Mutations in a minibinder against a DUF3301 domain-containing protein

The site on this DUF3301 domain-containing protein from Pseudomonadota posed a problem of mixed chemistry. Hydrophobic side chains from a helix, strands and loops lay among glutamines and charged residues, so a binder had to cover nonpolar surface while accommodating polar neighbors.

Target sequence: MNSLNLLILLGLITWLWFDTQRSQEAAKTICKQICNQFNLQLLDDTIALAQIRLQRNSRGWLQLKRIYEFEFSDSGNSRQRGIIMMRGNALEILELPGYMDRVILPV

Starting binder sequence: SDDEELSTTIALGMLGAKSGNREVFEKNVSELEDRLRRRGDEKSREALEVLRDELEKNPDNPEGQIAAFYDAAEILLAD

The two are predicted to dock like this:
Amino acid sequence: MNSLNLLILLGLITWLWFDTQRSQEAAKTICKQICNQFNLQLLDDTIALAQIRLQRNSRGWLQLKRIYEFEFSDSGNSRQRGIIMMRGNALEILELPGYMDRVILPV
Amino acid sequence: SDDEELSTTIALGMLGAKSGNREVFEKNVSELEDRLRRRGDEKSREALEVLRDELEKNPDNPEGQIAAFYDAAEILLAD
């Protein structure tokens, strides 16, 4: 195996890992703030990457979309599951069942 | 970072507007204004001026306030 190809592959994997961490932190911040504004609590850093999609935009550029699931609680003992989709570091879709219907942001 | 927090405030304000939650919308309008005031770049000053001018013209008009928020956001998100 060519050593240059291996180094390129490792670089891409490393970049993807760092990009995923950055996207997850942005998603966590949004979830935390919106939950606080609806008087909800984001449970125990429950945000977890559920799906990664690679999608081509209208100009032919590939865009990485990440779907995260999280759990929140109202002032009771209930646990509910929400969904947040990030396109890169930008919010695209957010859903809080029972409190806010799915919202799709223009980008 | 300050750019990430600004982007989050914009997203939350749009979510408030689209969901019809006036409390969430108004909170993030106020937060956007505070963040723009603290930033020193030209785009922030332009967006703040637009936001303040349009809010003053629509003190009791929720649709006008939403339009003001979107106008300011467009300036900030422009390349």
């Amino acid at each position: 195996m060519n050593s240059l190809n291996l180094l390129i592959l490792l670089g891409l994997i490393t970049w993807l890992w760092f990009d995923t961490q950055r996207s997850q932190e942005a998603a966590k911040t949004i979830c935390k703030q919106i939950c606080n504004q609806f008087n909800l609590q984001l449970l125990d850093d429950t945000i977890a990457l559920a799906q990664i999609r690679l999608q081509r935009n209208s100009r032919g550029w590939l865009q990485l979309k990440r779907i995260y699931e999280f759990e929140f609680s109202d002032s009771g003992n209930s646990r509910q599951r929400g969904i947040i989709m990030m396109r890169g570091n930008a919010l695209e879709i957010l859903e809080l069942p029972g409190y806010m219907d799915r919202v799709i942001l223009p980008v | 970072s300050d750019d990430e927090e600004l982007s989050t405030t914009i997203a939350l304000g749009m979510l408030g507007a689209k969901s019809g939650n006036r409390e969430v919308f108004e909170k993030n309008v106020s937060e956007l204004e505070d963040r723009l005031r603290r930033r020193g770049d030209e785009k922030s000053r332009e967006a703040l001026e637009v936001l303040r001018d349009e809010l003053e013209k629509n003190p009791d008009n929720p649709e006008g306030q939403i339009a003001a928020f979107y106008d300011a956001a467009e300036i900030l998100l422009a390349d």

All structures were predicted, and each mutation was judged by computed interface scores, not by experiment. Every mutation was made in the 79-residue binder and compared with the parent sequence, meaning the best design up to that point.

1. The p.Thr8His mutation replaced a first-helix threonine that rested on target Ile30. The mutant scored level with the parent sequence and was set aside. Histidine kept the Ile30 contact and also reached target Thr29, suggesting that a larger polar side chain could fit here without adding much.

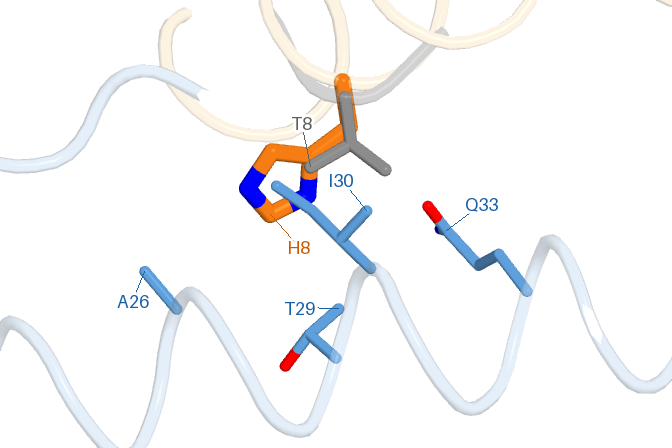
Binder p.Thr8His beside target Thr29, Ile30 and Gln33, with the old side chain gray, the new one orange and target residues blue. Dashes in these pictures mark polar contacts in a single prediction; the discussion ignores those that don't recur across predictions.

2. Lys18, also in the first helix, lay against target Val103 before p.Lys18Tyr. The change was predicted to be neutral and was not kept. Tyrosine met target Met100 and Asp101, hydrogen bonding to the latter, while binder Ile10, Leu12 and Tyr70 gained contacts with target Leu105, Phe38 and Pro106, respectively. These additions may only have offset what lysine had supplied.

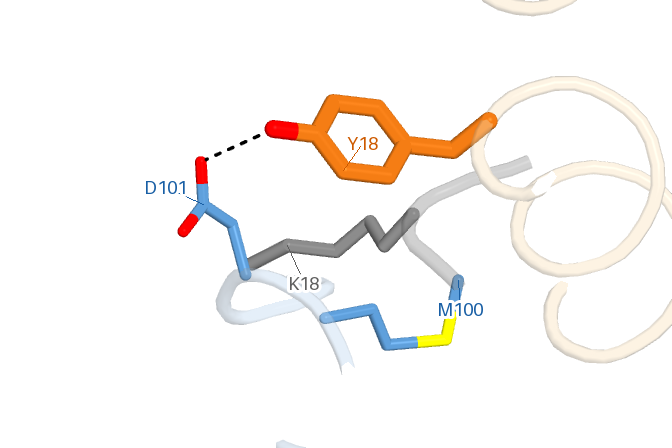
p.Lys18Tyr near target Met100 and Asp101, with the old binder overlaid on the new pose.

3. In the second helix, p.Asn28Tyr altered a residue that hydrogen bonded to target Gln37. This mutant ranked lower, and asparagine stayed. No reliable binding pose emerged. A short amide pairs well with glutamine, and the long aromatic ring probably could not reproduce that geometry.

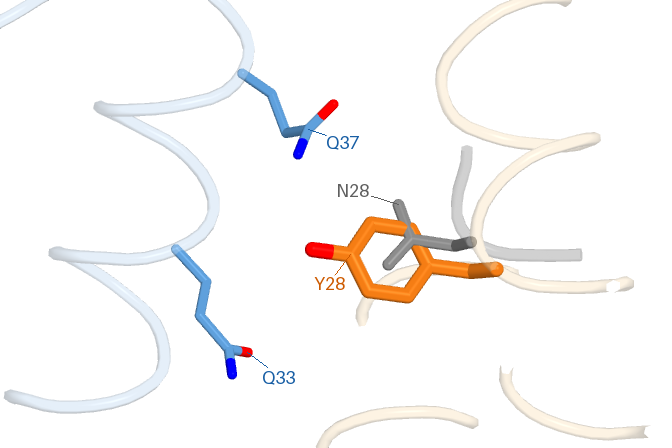
p.Asn28Tyr with target Gln33 and Gln37.

4. The p.Ala11Trp mutation put an indole in place of a first-helix methyl group that touched target Leu105. It was predicted to weaken binding and was dropped. The model could not place the binder with confidence, plausibly because the ring needed more room than the interface allowed.

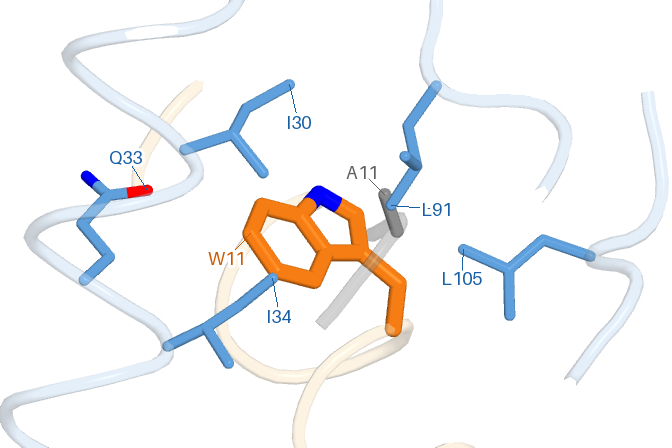
p.Ala11Trp among target Ile30, Ile34, Leu91 and Leu105.

5. Leu12, in the first helix, leaned on target Gln33 and Ile34 and was shortened by p.Leu12Ala. The mutant scored far above the parent sequence and replaced it. Alanine only grazed target Ile34, Gln37 and Phe38. Binder Thr8 now reached target Ile34 and binder Lys18 reached target Asp101, although binder Leu15 lost target Leu94. Removing bulk probably let the helix settle into a better fit, which outweighed leucine's own contacts.

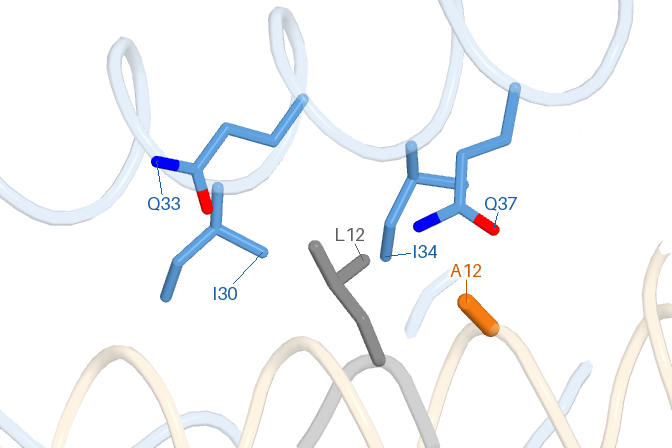
p.Leu12Ala facing target Ile30, Gln33, Ile34 and Gln37.

6. In the new parent sequence, Thr8 contacted target Gln33 and Ile34 and hydrogen bonded to Gln33. The p.Thr8Asp mutant was far inferior by the score and was discarded. Its pose was uncertain. Since histidine had been tolerated in the earlier background, the likely difficulty was a negative charge beside isoleucine, rather than the loss of threonine alone.

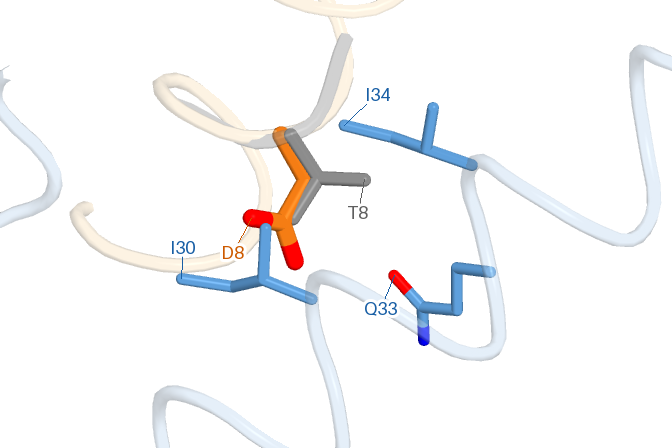
p.Thr8Asp superimposed on the earlier pose, with target Ile30, Gln33 and Ile34.

7. The p.Ala12Asp mutation introduced a carboxylate where alanine brushed target Ile34, Gln37 and Phe38. It was predicted to be strongly deleterious, so alanine remained. No dependable pose was found. Aspartate both added size and would have had to shed water beside hydrophobic groups, and either could have been costly.

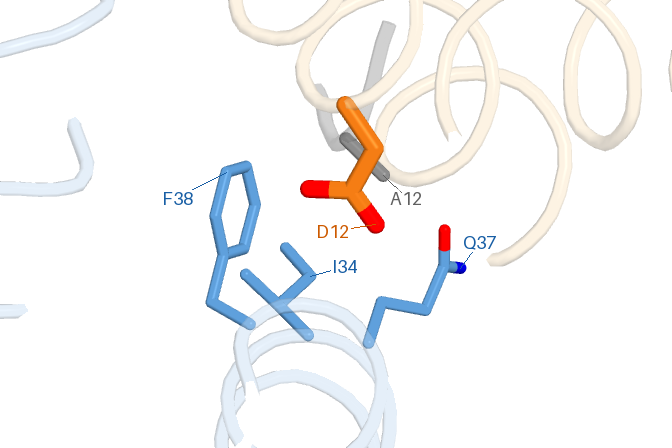
p.Ala12Asp laid onto the earlier pose next to target Ile34, Gln37 and Phe38.

8. Glu74, in the fourth helix, had slight contact with target Pro106 before p.Glu74Ile. The ranking was essentially unchanged, and the mutation was not adopted. Isoleucine sat more fully on the proline ring, but the extra nonpolar contact apparently mattered little. The negative charge also seemed dispensable.

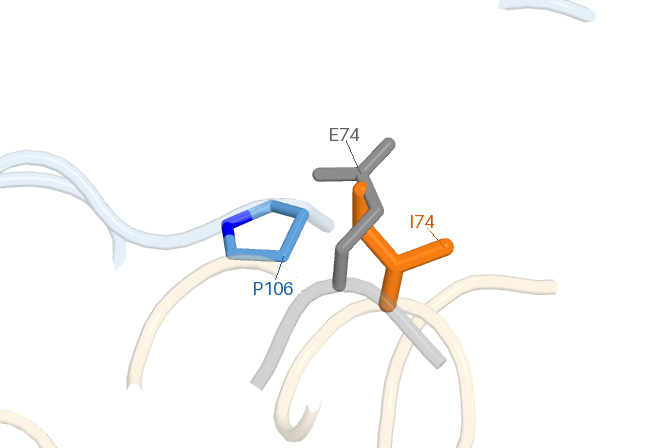
p.Glu74Ile alongside target Pro106.

9. At the binder's C-terminus, p.Asp79Asn neutralized a side chain that formed a salt bridge with target Arg59. The mutant scored about the same, leaving the parent sequence in place. Asparagine made only glancing contact with Arg59, while binder Lys18 picked up target Arg102. An ion pair between a chain end and a loop may have been too mobile to contribute much.

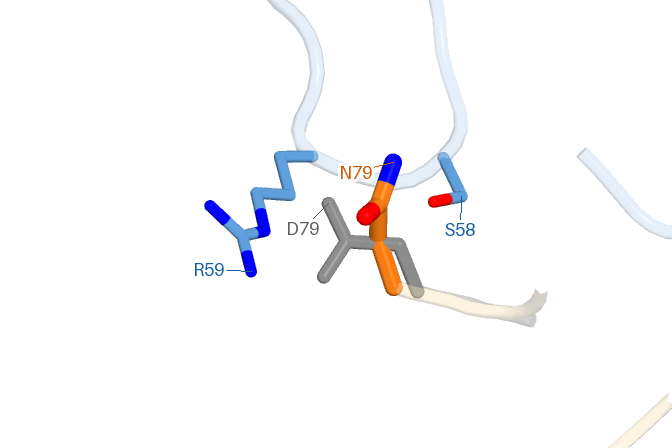
p.Asp79Asn near target Ser58 and Arg59.

10. The p.Ala73Ile mutation enlarged a fourth-helix residue that just reached target Pro106. The result ranked much lower and was rejected. Despite its size, isoleucine held no consistent contact with the target. Its branched side chain may have disturbed the helix's approach to the proline or the binder's own packing.

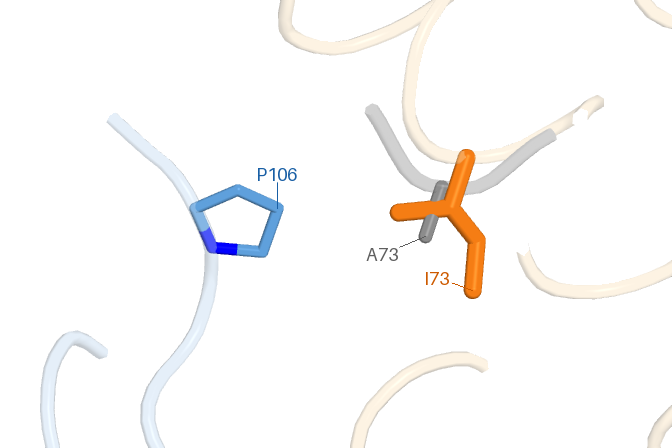
p.Ala73Ile with target Pro106.

11. With p.Glu74Asp, the acid at the edge of target Pro106 lost a methylene. This mutant scored below the parent sequence, and glutamate was retained. Aspartate touched the proline just as lightly, so contacts did not explain the difference. Its lower helix propensity was a possible cause, consistent with the tolerance of isoleucine.

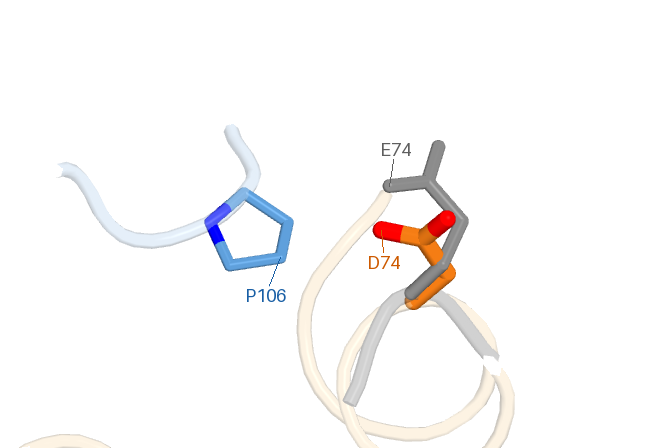
p.Glu74Asp beside target Pro106.

12. Ala11, by now in light contact with target Ile34, Leu91, Val103 and Leu105, was exchanged through p.Ala11Ile. Binding was predicted to weaken greatly, and the mutation was abandoned. Isoleucine pressed on all those residues and on target Leu94 as well. Together with the tryptophan result, this suggested that even a chemically matched side chain could prop the helix away from its best position.

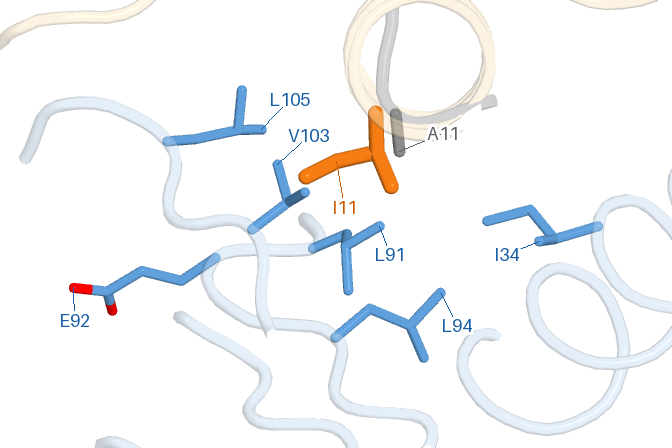
p.Ala11Ile among target Ile34, Leu91, Leu94, Val103 and Leu105.

13. The p.Ser7Ala mutation removed a first-helix hydroxyl from a residue that skimmed target Leu91 and Leu105. The mutant was superior by the score and became the parent sequence, with Ala12 also carried forward. The contacts remained light and involved the same leucines. A methyl group probably suited these nonpolar neighbors better, and alanine may also have stabilized the helix.

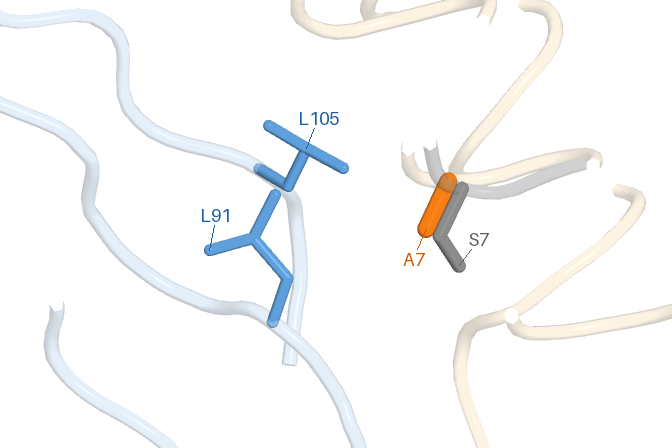
p.Ser7Ala facing target Leu91 and Leu105.

14. Tyr70, in the fourth helix, covered target Ile104, Leu105 and Pro106 before p.Tyr70Arg. The substitution was predicted to be deleterious and went no further. Arginine found no stable partner on the target. A flexible, charged chain was presumably a poor substitute for a flat ring on this hydrophobic stretch.

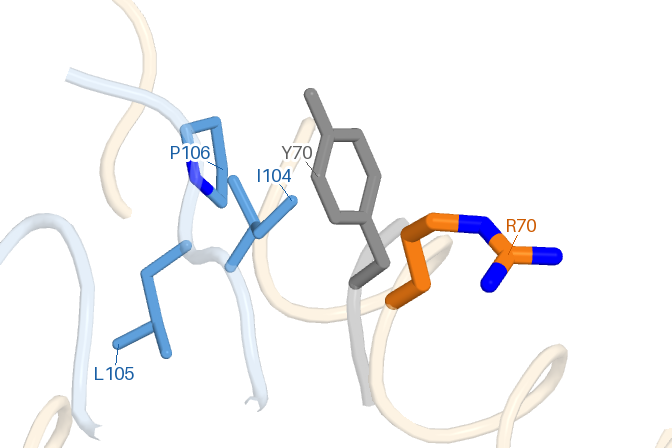
p.Tyr70Arg with target Ile104, Leu105 and Pro106.

15. The p.Ala7Val mutation added branching where alanine lightly met target Leu91 and Leu105. It ranked lower than the parent sequence, which was kept. Valine packed against Leu91, binder Leu15 gained target Ile34, and binder Asp79 formed a salt bridge with target Arg59, but binder Glu4 lost target Ile30. The added bulk may have shifted the helix, so this position seemed to need small size as well as nonpolar character.

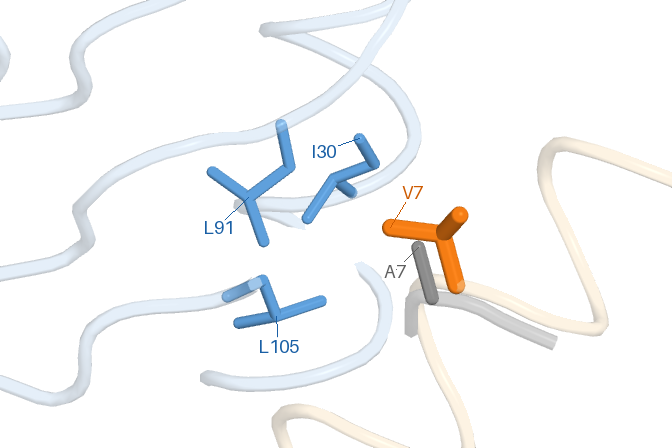
p.Ala7Val near target Ile30, Leu91 and Leu105.

16. Asp79 lay loosely against target Asn57, Ser58, Arg59 and Val107 in this parent sequence and was replaced through p.Asp79Gln. The effect was predicted to be neutral, and aspartate stayed. Glutamine rested on Arg59. As with asparagine, losing the charge made little difference, which pointed to a peripheral role for the terminus.

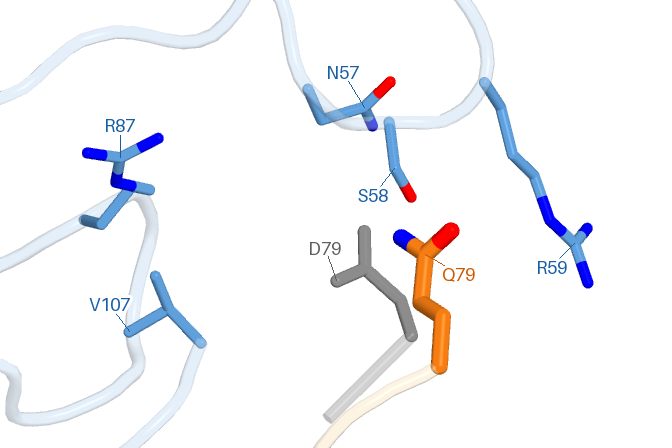
p.Asp79Gln among target Asn57, Ser58, Arg59 and Val107.

17. The p.Lys27Leu mutation changed a second-helix lysine that had only marginal contact with target Gln37. The mutant scored far below the parent sequence and was not retained. Its binding pose could not be assigned confidently. So slight a contact did not account for the loss, though lysine's charge or flexibility may have mattered beside this polar residue.

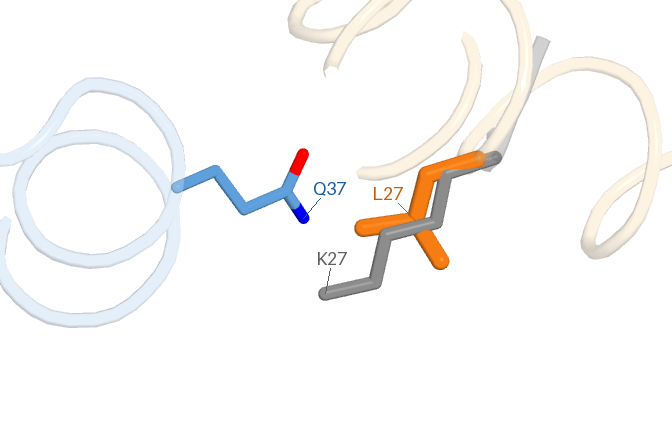
p.Lys27Leu beside target Gln37.

18. The p.Ala12Ser mutation added a hydroxyl to the methyl group that grazed target Ile34, Gln37 and Phe38. It was predicted to weaken binding sharply, and alanine was again kept. The model gave no trustworthy pose. With leucine, aspartate and serine all far behind alanine, the position appeared sensitive to both bulk and polarity. Serine's weaker helix preference may have contributed.

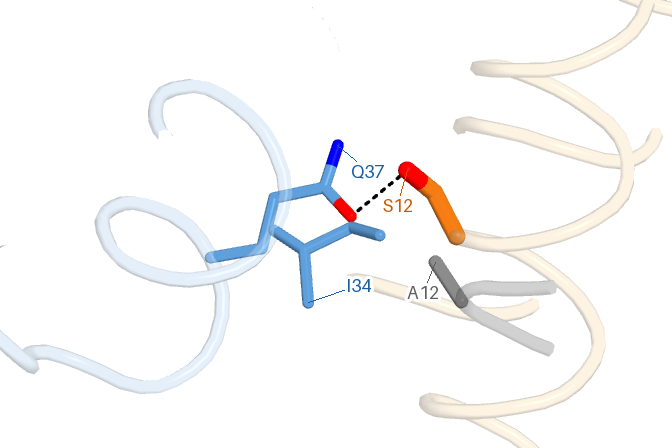
p.Ala12Ser superimposed on the earlier pose, with target Ile34 and Gln37.

19. Ala73, which now sat against target Pro106, lost its methyl group through p.Ala73Gly. The mutant ranked alongside the parent sequence and did not displace it. Glycine kept a faint contact with the proline, while binder Ala11 packed against target Leu105 and binder Asp79 hydrogen bonded to target Ser58. Given the isoleucine result, leaving room here seemed more important than filling it.

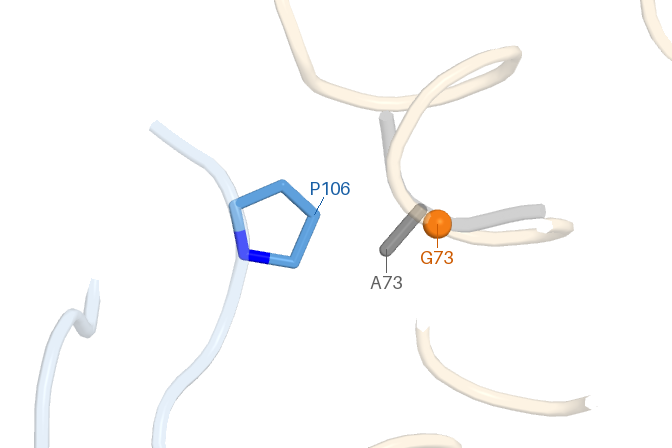
p.Ala73Gly next to target Pro106.

The best design overall came from mutant 13 and carried p.Leu12Ala and p.Ser7Ala. It ranked far higher than the starting binder, and its interface was predicted with confidence.

Final binder sequence: SDDEELATTIAAGMLGAKSGNREVFEKNVSELEDRLRRRGDEKSREALEVLRDELEKNPDNPEGQIAAFYDAAEILLAD

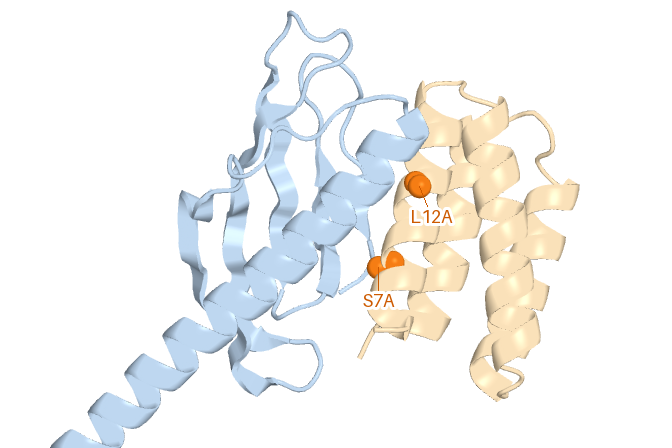
The whole final complex, with the target pale blue, the binder pale orange and the side chains that differ from the start as orange spheres.

The predictions favored a closely seated first helix with small, nonpolar side chains facing the target's hydrophobic surface. Alanine was preferred at binder position 12, opposite target Ile34 and Phe38, at position 7, opposite target Leu91 and Leu105, and at position 11 between them. Around these, binder Glu4 met target Ala26 and Ile30, and Thr8 met target Gln33 and Ile34. Binder Ile10, Met14, Leu15 and Ser19 together covered target Phe38, Met100, Val103 and Leu105, although these binder positions were not varied. Binder Lys18 contacted target Asp101 and hydrogen bonded to the backbone of target Arg102, but tyrosine had served equally well in the starting design.

On one flank, binder Asn21 and Val24 lay against target Phe38, and the predictions favored keeping the Asn28 amide and Lys27 near target Gln37. On the other, they favored aromatic Tyr70 over target Ile104, Leu105 and Pro106, with alanine or glycine at binder position 73. Binder position 74 accepted glutamate or isoleucine, and position 79 accepted aspartate or either amide.

The binder changes to avoid, by these predictions, were added bulk at positions 7, 11, 12, 28 and 73, polar groups at 7 and 12, aspartate at 8 and 74, leucine at 27 and arginine at 70. Additional contacts alone did not raise the ranking, and both gains came from making a side chain smaller.